# A minibinder against a transcobalamin-like domain

The surface this binder covers is a patch of beta strand and neighbouring loops on a transcobalamin-like C-terminal domain-containing protein from Loigolactobacillus. The binder, 64 residues long, meets it with its third and fourth helices and the loop between them. Every structure and outcome here comes from computation, with no affinity measured.

Target sequence: MQKLVKITTIFTLSVGLLGASAQPVAAAKAKTVKAQITLTVDHKKVSTKKVTTTSKQTLMKVMKQHYQIKEDNGMITAINGHKQNTKAQKYWLYKINGKDATKGAAATYLKNNDKVSFTLNASK

Starting binder: DPEIEDRLAELLEEAYGAEAADELRAVPPGDPKESKRTVVEKYFREYGGAPSRLFVLWQRYINQ

Predicted complex (target, then binder):
């Protein structure tokens, strides 16, 4: 789930009334993020792109902006027509900087210089 | 298949918190695997997908 930060300002407009003001919580400004996304299908690299995004965009949103994505329950099932195959146990999984994903792509945010690798291979 | 179910609950807790693990463990033992699917896929949907290890173990479990 992406957390939405809202700034709420409470104004007291009435003459003769005292209002407790809630201090607004300023939203953190999104920072520019440059990352590299590599797609590998059956052990062959089929794409490498450098992408520019922000610290507030999920990896899923970045993927949808740069590729043709199909998804189910937050899991990517196809990228640019390369479909998963449940019978062959072939799934789209990703690593960031060589480490296995610890969250789903729609709950993952990129940091500057991240190297993201999506791979469609048999999981066994 | 109690060992795999325990491991699934552990991975759900790591991914989504104790409530997710508790909900999976609360599915009655006599229910079909599809009752567990409802719980697990709800969490996938609500939390933007799954970590790789949880997803792979889930696929292994539900497709047996």
């Amino acid at each position: 789930m992406q957390k939405l930060v809202k700034i709420t300002t409470i104004f007291t407009l009435s003459v003769g009334l005292l209002g407790a003001s809630a201090q607004p919580v300023a939203a953190a400004k999104a920072k520019t993020v440059k990352a590299q996304i590599t797609l590998t299908v059956d052990h062959k690299k089929v794409s490498t792109k450098k992408v520019t995004t922000t610290s507030k965009q999920t990896l899923m949103k970045v993927m949808k902006q740069h590729y043709q994505i199909k998804e189910d329950n937050g899991m990517i099932t196809a990228i640019n027509g390369h479909k998963q195959n449940t019978k062959a146990q072939k799934y789209w999984l990703y690593k960031i900087n060589g480490k296995d994903a610890t969250k789903g792509a729609a709950a993952t945010y990129l940091k500057n210089n991240d190297k993201v690798s999506f791979t469609l291979n048999a999981s066994k | 298949d109690p060992e795999i179910e325990d491991r699934l609950a552990e991975l759900l807790e790591e991914a989504y918190g104790a409530e997710a693990a508790d909900e999976l463990r609360a599915v009655p033992p006599g229910d079909p695997k599809e009752s567990k699917r409802t719980v697990v896929e709800k969490y996938f949907r609500e939390y933007g997908g799954a970590p790789s290890r949880l997803f792979v173990l889930w696929q292994r479990y539900i497709n047996q």

In the starting model, the binder's Arg45 hydrogen-bonds to target Asn73. In the binder's loop, Gly48 makes backbone hydrogen bonds with target Ala105 and Ala106, while Ala50 and Pro51 rest against target Met75 and Thr102, respectively. Helix 4 follows, bringing Phe55 and Gln59 to target Tyr91.

Each design is compared with the parent sequence, meaning the best one so far. All swaps are in the binder.

## 1. F55Y

F55Y ranks better than the start and becomes the parent sequence. Phe55, in helix 4, lies against target Met75 and Tyr91. Tyrosine keeps that packing and adds a hydrogen bond to target Gln84, so the site seems to suit a ring with a polar tip. The gain comes even though the binder's Gly48 loses its bond to Ala105, Gln59 loses its bond to Tyr91, and Glu41 comes near the target's similarly charged Asp72.

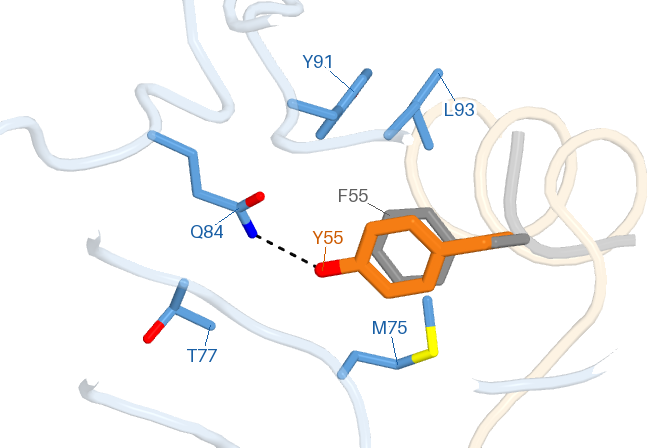
F55Y near Met75, Gln84 and Tyr91, with the old side chain gray, the new one orange and target residues blue. In every panel, a dashed line is a polar contact in that particular model; the text follows the consensus of the predictions, so the two can differ.

## 2. A50E

A50E is predicted to be severely damaging. In the parent sequence, this loop alanine just brushes target Met75, Lys103 and Gly104; with glutamate, no reliable complex emerges. A long, charged side chain may not fit where the two backbones run so close.

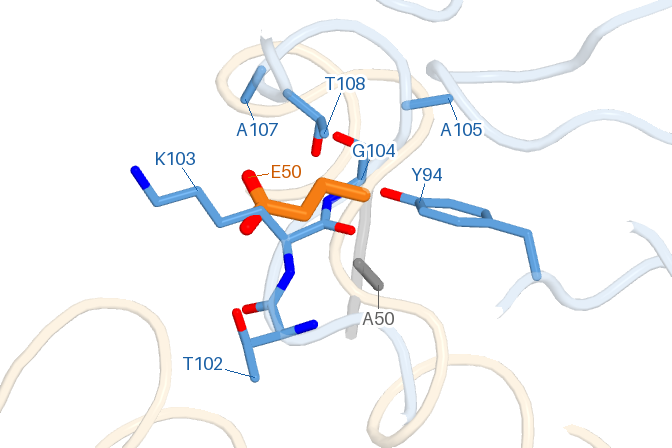
A50E laid onto the earlier design's pose, near target Thr102, Lys103 and Gly104.

## 3. S52N

With S52N the binder is predicted to bind more tightly, and the swap is kept. Ser52, at the start of helix 4, offers only a backbone hydrogen bond to target Ala101. Asparagine retains it, settles against target Leu93, Asp100 and Ala101, and hydrogen-bonds to Asp100 and the backbone of Tyr94. An amide can both donate and accept hydrogen bonds, which probably suits this polar edge of the strand.

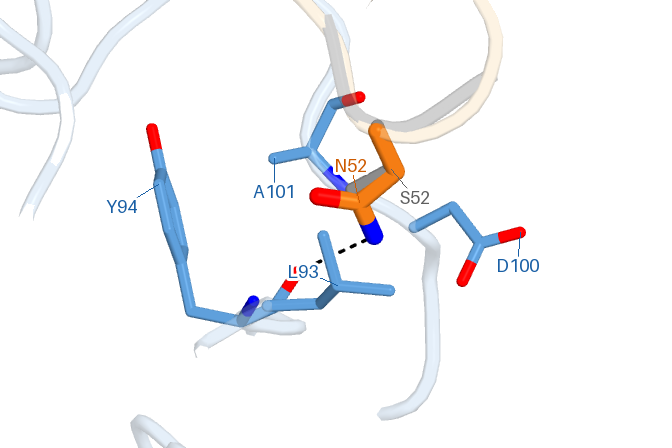
S52N among target Leu93, Tyr94, Asp100 and Ala101.

## 4. E46P + G49A + P51L

E46P + G49A + P51L ranks far worse, and its placement on the target is uncertain. In the parent sequence, Glu46 has no steady partner, Gly49 skims target Asn73, Gly74, Met75 and Gly104, and Pro51 leans on target Thr102. Putting proline into helix 3, restricting a glycine and removing the loop's proline could each distort the turn, but their effects cannot be separated.

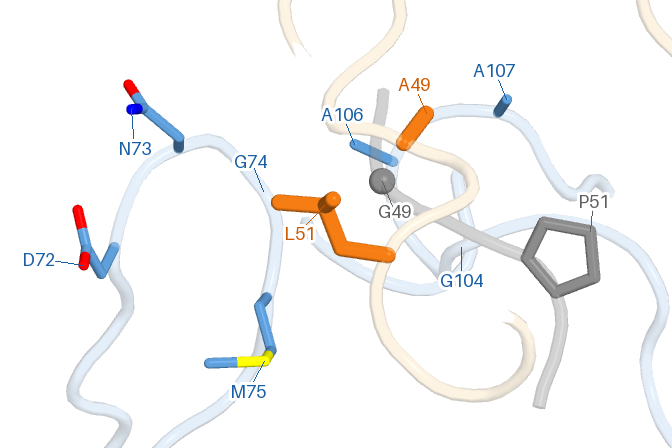
G49A and P51L near target Asn73, Gly74, Met75 and Gly104.

## 5. E19Q + R45Q + N52D

The combination E19Q + R45Q + N52D is predicted to bind much more weakly. Position 19 stays off the interface. Gln45 hardly reaches target Asn73, losing the arginine's hydrogen bond. Asp52 still touches target Leu93, but loses the asparagine's hydrogen bonds and sets a negative charge beside target Asp100. Either interface change could account for the drop.

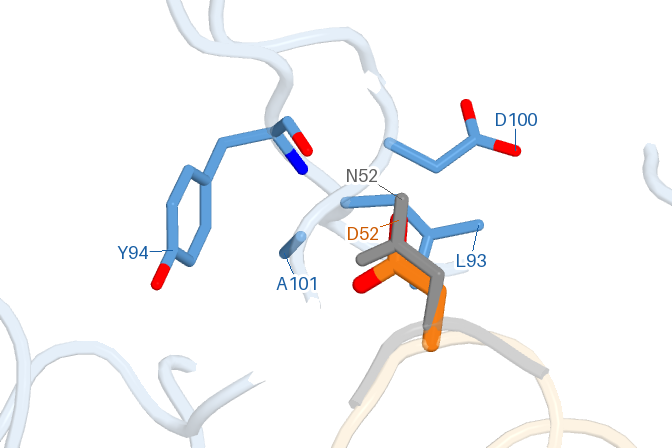
N52D beside target Leu93, Tyr94 and Asp100.

## 6. Y47G + N52A + Q59N

Y47G + N52A + Q59N is predicted to be tolerated, ranking level with the parent sequence, which stays. Position 47 only grazes target Ala107 either way. Ala52 keeps just the contact with target Leu93, while Asn59 touches target Thr86 as well as Tyr91. The binder's Glu41 is also no longer close to Asp72. These changes may offset the lost hydrogen bonds; in this company, at least, Asn52 is dispensable.

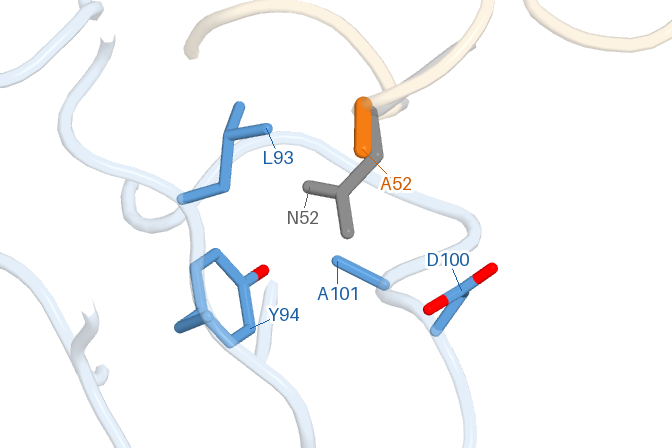
N52A with target Leu93, Tyr94, Asp100 and Ala101.

## 7. E19Q + Y55E + N63Q

E19Q + Y55E + N63Q ranks far below the parent sequence. Position 19 again makes no steady contact, and position 63 touches target Thr86 before and after. Glu55 lies against target Met75 and Leu93 but gives up the Tyr91 packing and the Gln84 hydrogen bond, while the binder's Phe44 gains contact with Met75. Trading a ring for a charge on this largely hydrophobic patch is the likeliest cause, though it is not tested alone.

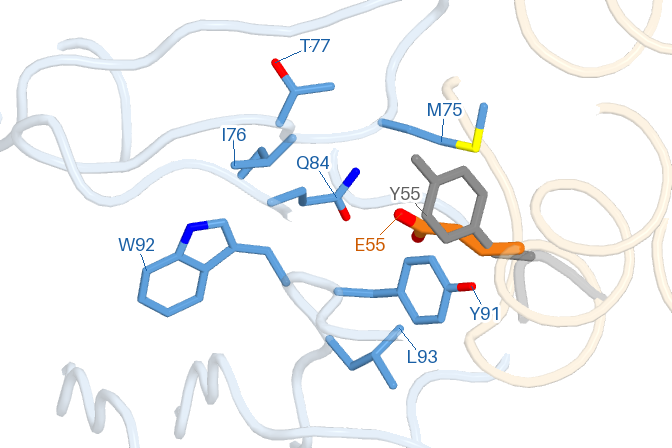
Y55E near target Met75, Gln84, Tyr91 and Leu93.

## 8. A50G

For A50G, the prediction is much weaker binding. Glycine makes the same light contacts as alanine with target Met75, Lys103 and Gly104, so the local picture explains little. Further away, the binder's Arg45 loses its hydrogen bond to Asn73, although Glu41 also leaves the vicinity of Asp72. Perhaps the more flexible loop holds helix 3 less precisely.

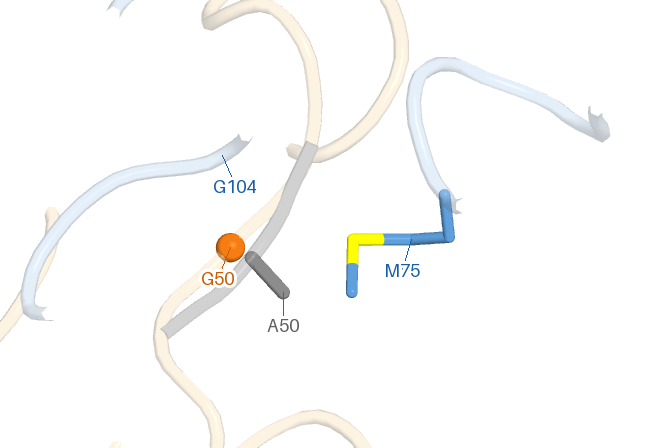
A50G beside target Met75 and Gly104.

## 9. A18L

A18L leaves the ranking essentially unchanged and is not kept. This helix 2 position has no lasting contact with the target as either alanine or leucine, so the extra hydrophobic bulk has no partner there.

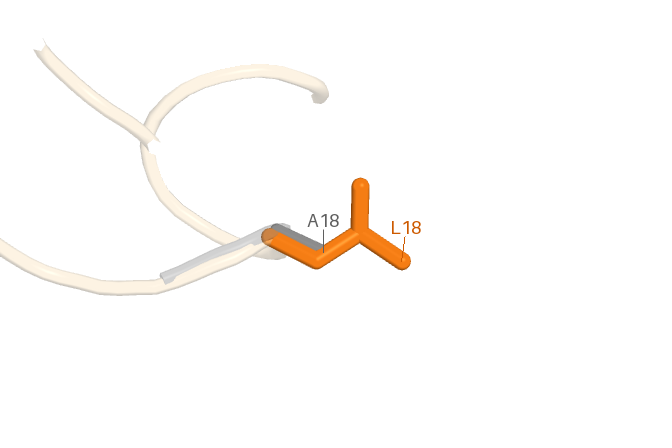
A18L, with no target residue close enough to draw.

## 10. G48S + G49L + N52L

Together, G48S + G49L + N52L are predicted to be highly damaging, and the model cannot dock the binder convincingly. The parent sequence uses Gly48 for backbone bonds to target Ala105 and Ala106, and Gly49 for a close approach to the target's loops. Added side chains may crowd that approach, and leucine cannot reproduce the side-chain hydrogen bonds of Asn52. No single swap can be blamed.

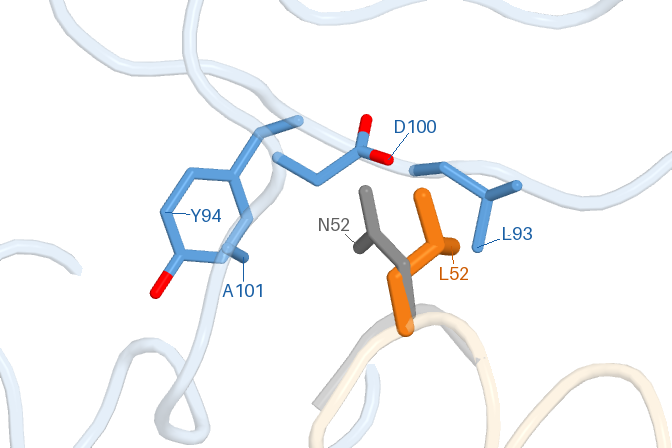
N52L laid onto the earlier design's pose, near target Leu93, Tyr94 and Asp100.

## 11. A50P

A50P ranks far worse. Proline presses more firmly on target Met75 than alanine does, the binder's Phe44 also meets Met75, and Gly49 gains a backbone bond to target Gly104. Yet Tyr55 loses its packing against target Tyr91, suggesting that the constrained loop shifts helix 4. With glutamate, glycine and proline all faring badly, position 50 seems to need alanine's small size and its backbone preferences.

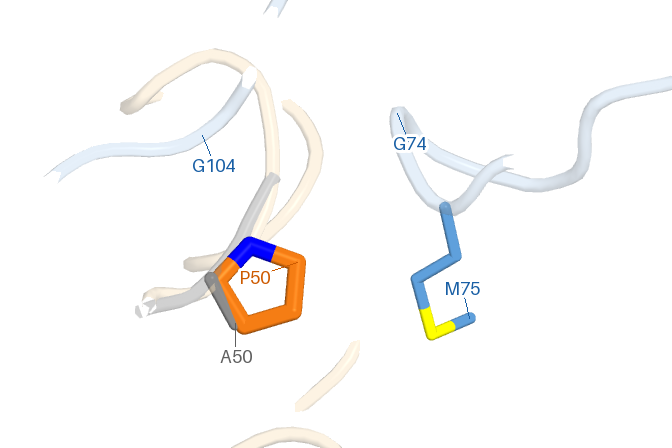
A50P against target Gly74, Met75 and Gly104.

## 12. G17M + P51Q + Q59T

G17M + P51Q + Q59T also falls far down the ranking, with no trustworthy binding mode. Gly17 lies in a loop outside the interface, whereas Pro51 contacts target Thr102 and Gln59 contacts target Tyr91. Both designs that replace Pro51 lose a credible pose, which hints that its ring shapes the loop, but both carry other swaps.

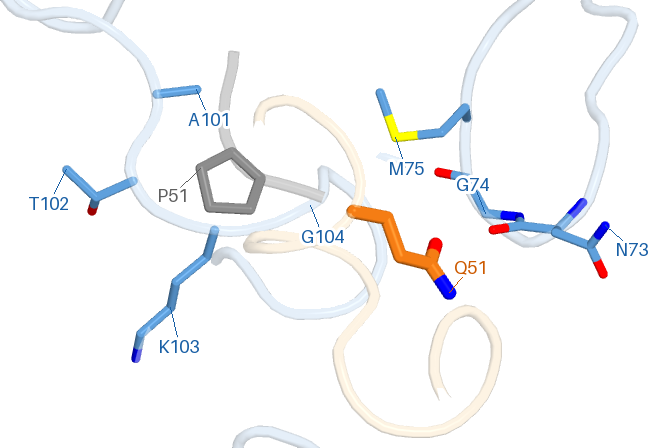
P51Q laid onto the earlier design's pose, near target Ala101, Thr102 and Lys103.

## 13. E41V + F44L + R45K

Much weaker binding is predicted for E41V + F44L + R45K, all in helix 3. Val41 removes the like-charge pairing with target Asp72, and Leu44 sits more closely against target Asn73 and Met75 than phenylalanine does. Lys45 touches Asn73 without arginine's hydrogen bond.

The binder's Gly49 and Tyr55 gain bonds to the backbones of target Asn73 and Ile76, respectively, and Tyr55 moves from Tyr91 to Leu93. Asn52 loses its packing against Ala101. The binder appears to reseat, with new contacts that fail to repay the losses.

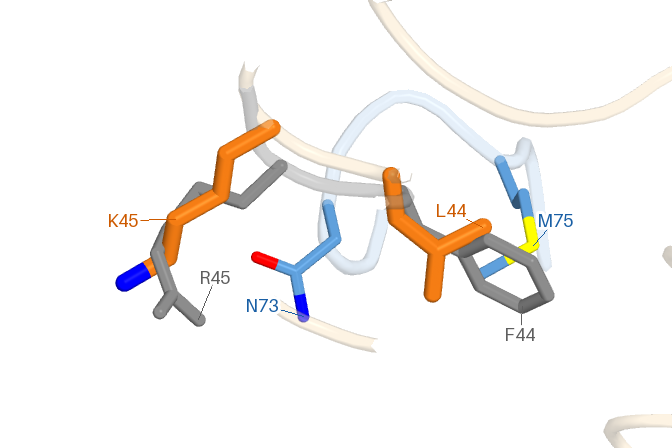
F44L and R45K beside target Asn73 and Met75.

## 14. G48S

On its own, G48S ranks worse. Serine touches target Ala106 but loses glycine's backbone hydrogen bonds to Ala105 and Ala106. The binder's Gly49 picks up a backbone bond to target Asn73, while Arg45 loses its bond to that residue. Glycine probably permits a backbone geometry that serine adopts less easily.

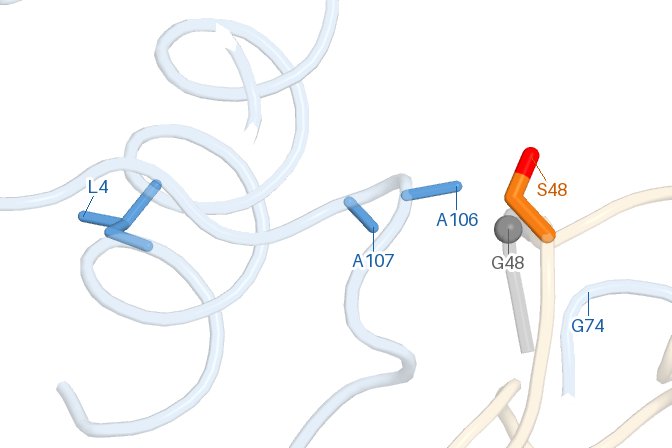
G48S near target Gly74, Ala106 and Ala107.

## 15. Y47W

Y47W is predicted to be tolerated, with no advantage, so the parent sequence stands. Like tyrosine, tryptophan at the end of helix 3 makes only glancing contact with target Ala107. The larger ring apparently finds nothing more to grip.

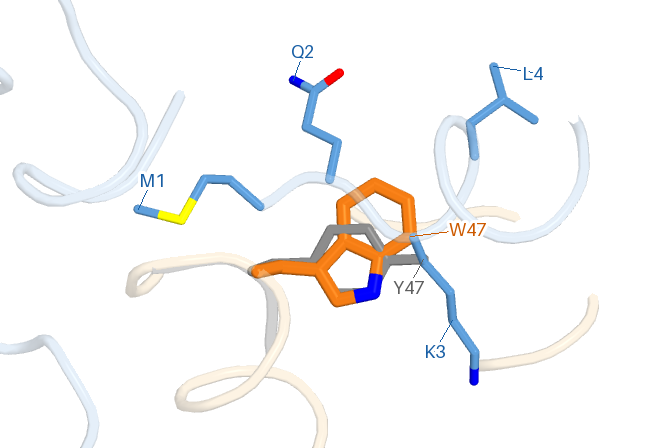
Y47W with target Met1, Gln2, Lys3 and Leu4.

## 16. D1S + V56R + N63A

D1S + V56R + N63A is predicted to be advantageous and becomes the parent sequence. Arg56, in helix 4, preserves valine's packing against target Tyr91 and Leu93 and adds a salt bridge to target Asp100. Its hydrocarbon stem and charged tip fit that arrangement, making it the likeliest contributor, although the swaps are not separated.

Position 1 has no steady contact, and Ala63 loosens the contact with target Thr86. Elsewhere, the binder's Gln59 gains a hydrogen bond to Thr86, Tyr55 gains packing against Leu93, and Phe44 closes on Asn73.

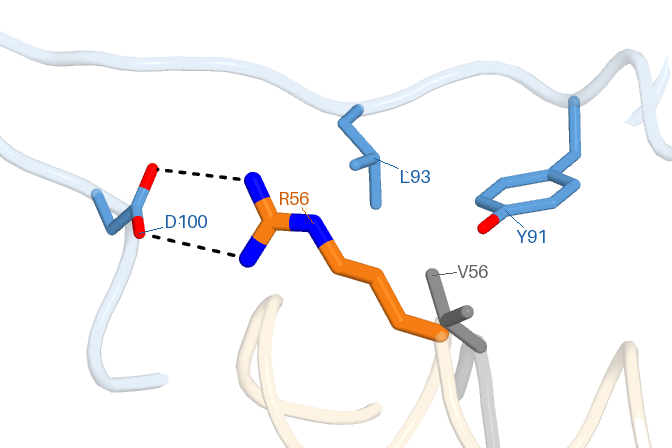
V56R with target Tyr91, Leu93 and Asp100.

## 17. E41P

E41P is predicted to bind more weakly than the new parent sequence. Proline makes closer contact with target Asn73 than glutamate does, and the binder's Phe44 gains contact with target Met75. These gains do not explain the result; proline, lacking a backbone NH, may disturb helix 3.

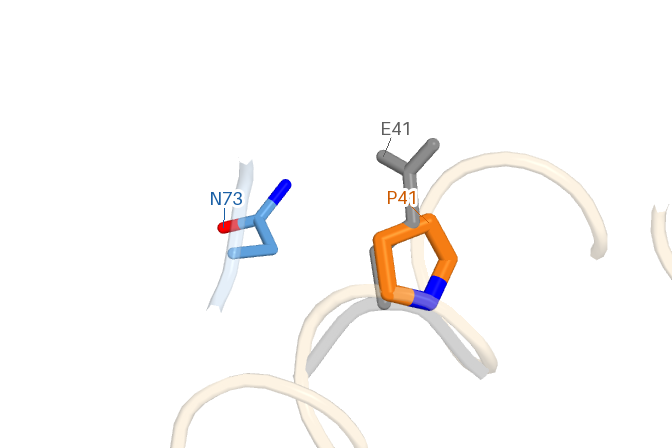
E41P beside target Asn73.

## 18. E41N + Y47H + I62L

E41N + Y47H + I62L ranks about the same as the parent sequence and is not adopted. Asn41 nestles against target Asn73 and Phe44 reaches target Met75, much as in the previous design, which supports the idea that proline itself is the problem there. His47 still only skims target Ala107, and Leu62 touches target Thr86 more lightly than isoleucine does.

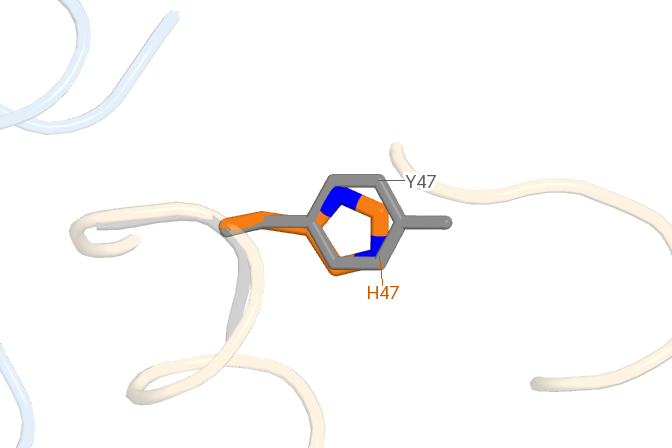
Y47H, with no target residue close enough to draw.

## What this target wants

The best binder is design 16, carrying D1S + S52N + F55Y + V56R + N63A. It ranks far better than the start, and its predicted interface is confident.

Final binder: SPEIEDRLAELLEEAYGAEAADELRAVPPGDPKESKRTVVEKYFREYGGAPNRLYRLWQRYIAQ

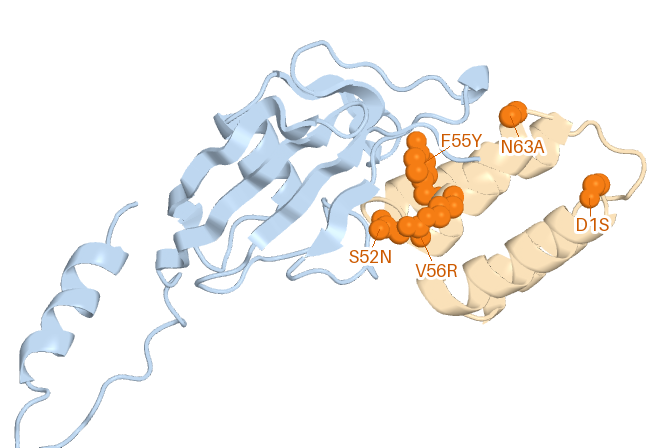
The final complex, with the target pale blue, the binder pale orange and side chains that differ from the start as orange spheres.

On the binder's helix 4, the predictions favor side chains that combine packing with a polar contact. Tyr55 covers target Met75, Tyr91 and Leu93 and bonds to Gln84. Asn52 bonds to target Asp100 and the Tyr94 backbone, and Arg56 crosses Tyr91 and Leu93 to pair with Asp100. Gln59 and Ile62 extend the interface to target Thr86. Designs with an acid at 52 or 55 rank far worse, though always alongside other swaps.

In the binder's loop, the predictions favor keeping Gly48, Gly49, Ala50 and Pro51, with single-swap evidence for 48 and 50. On helix 3 they favor Arg45 bonded to target Asn73, and disfavor proline at 41. Positions 18 and 47 accept the changes tried without gain. Extra contacts are worth little in these models when they come at the expense of the loop's fit or the helix geometry.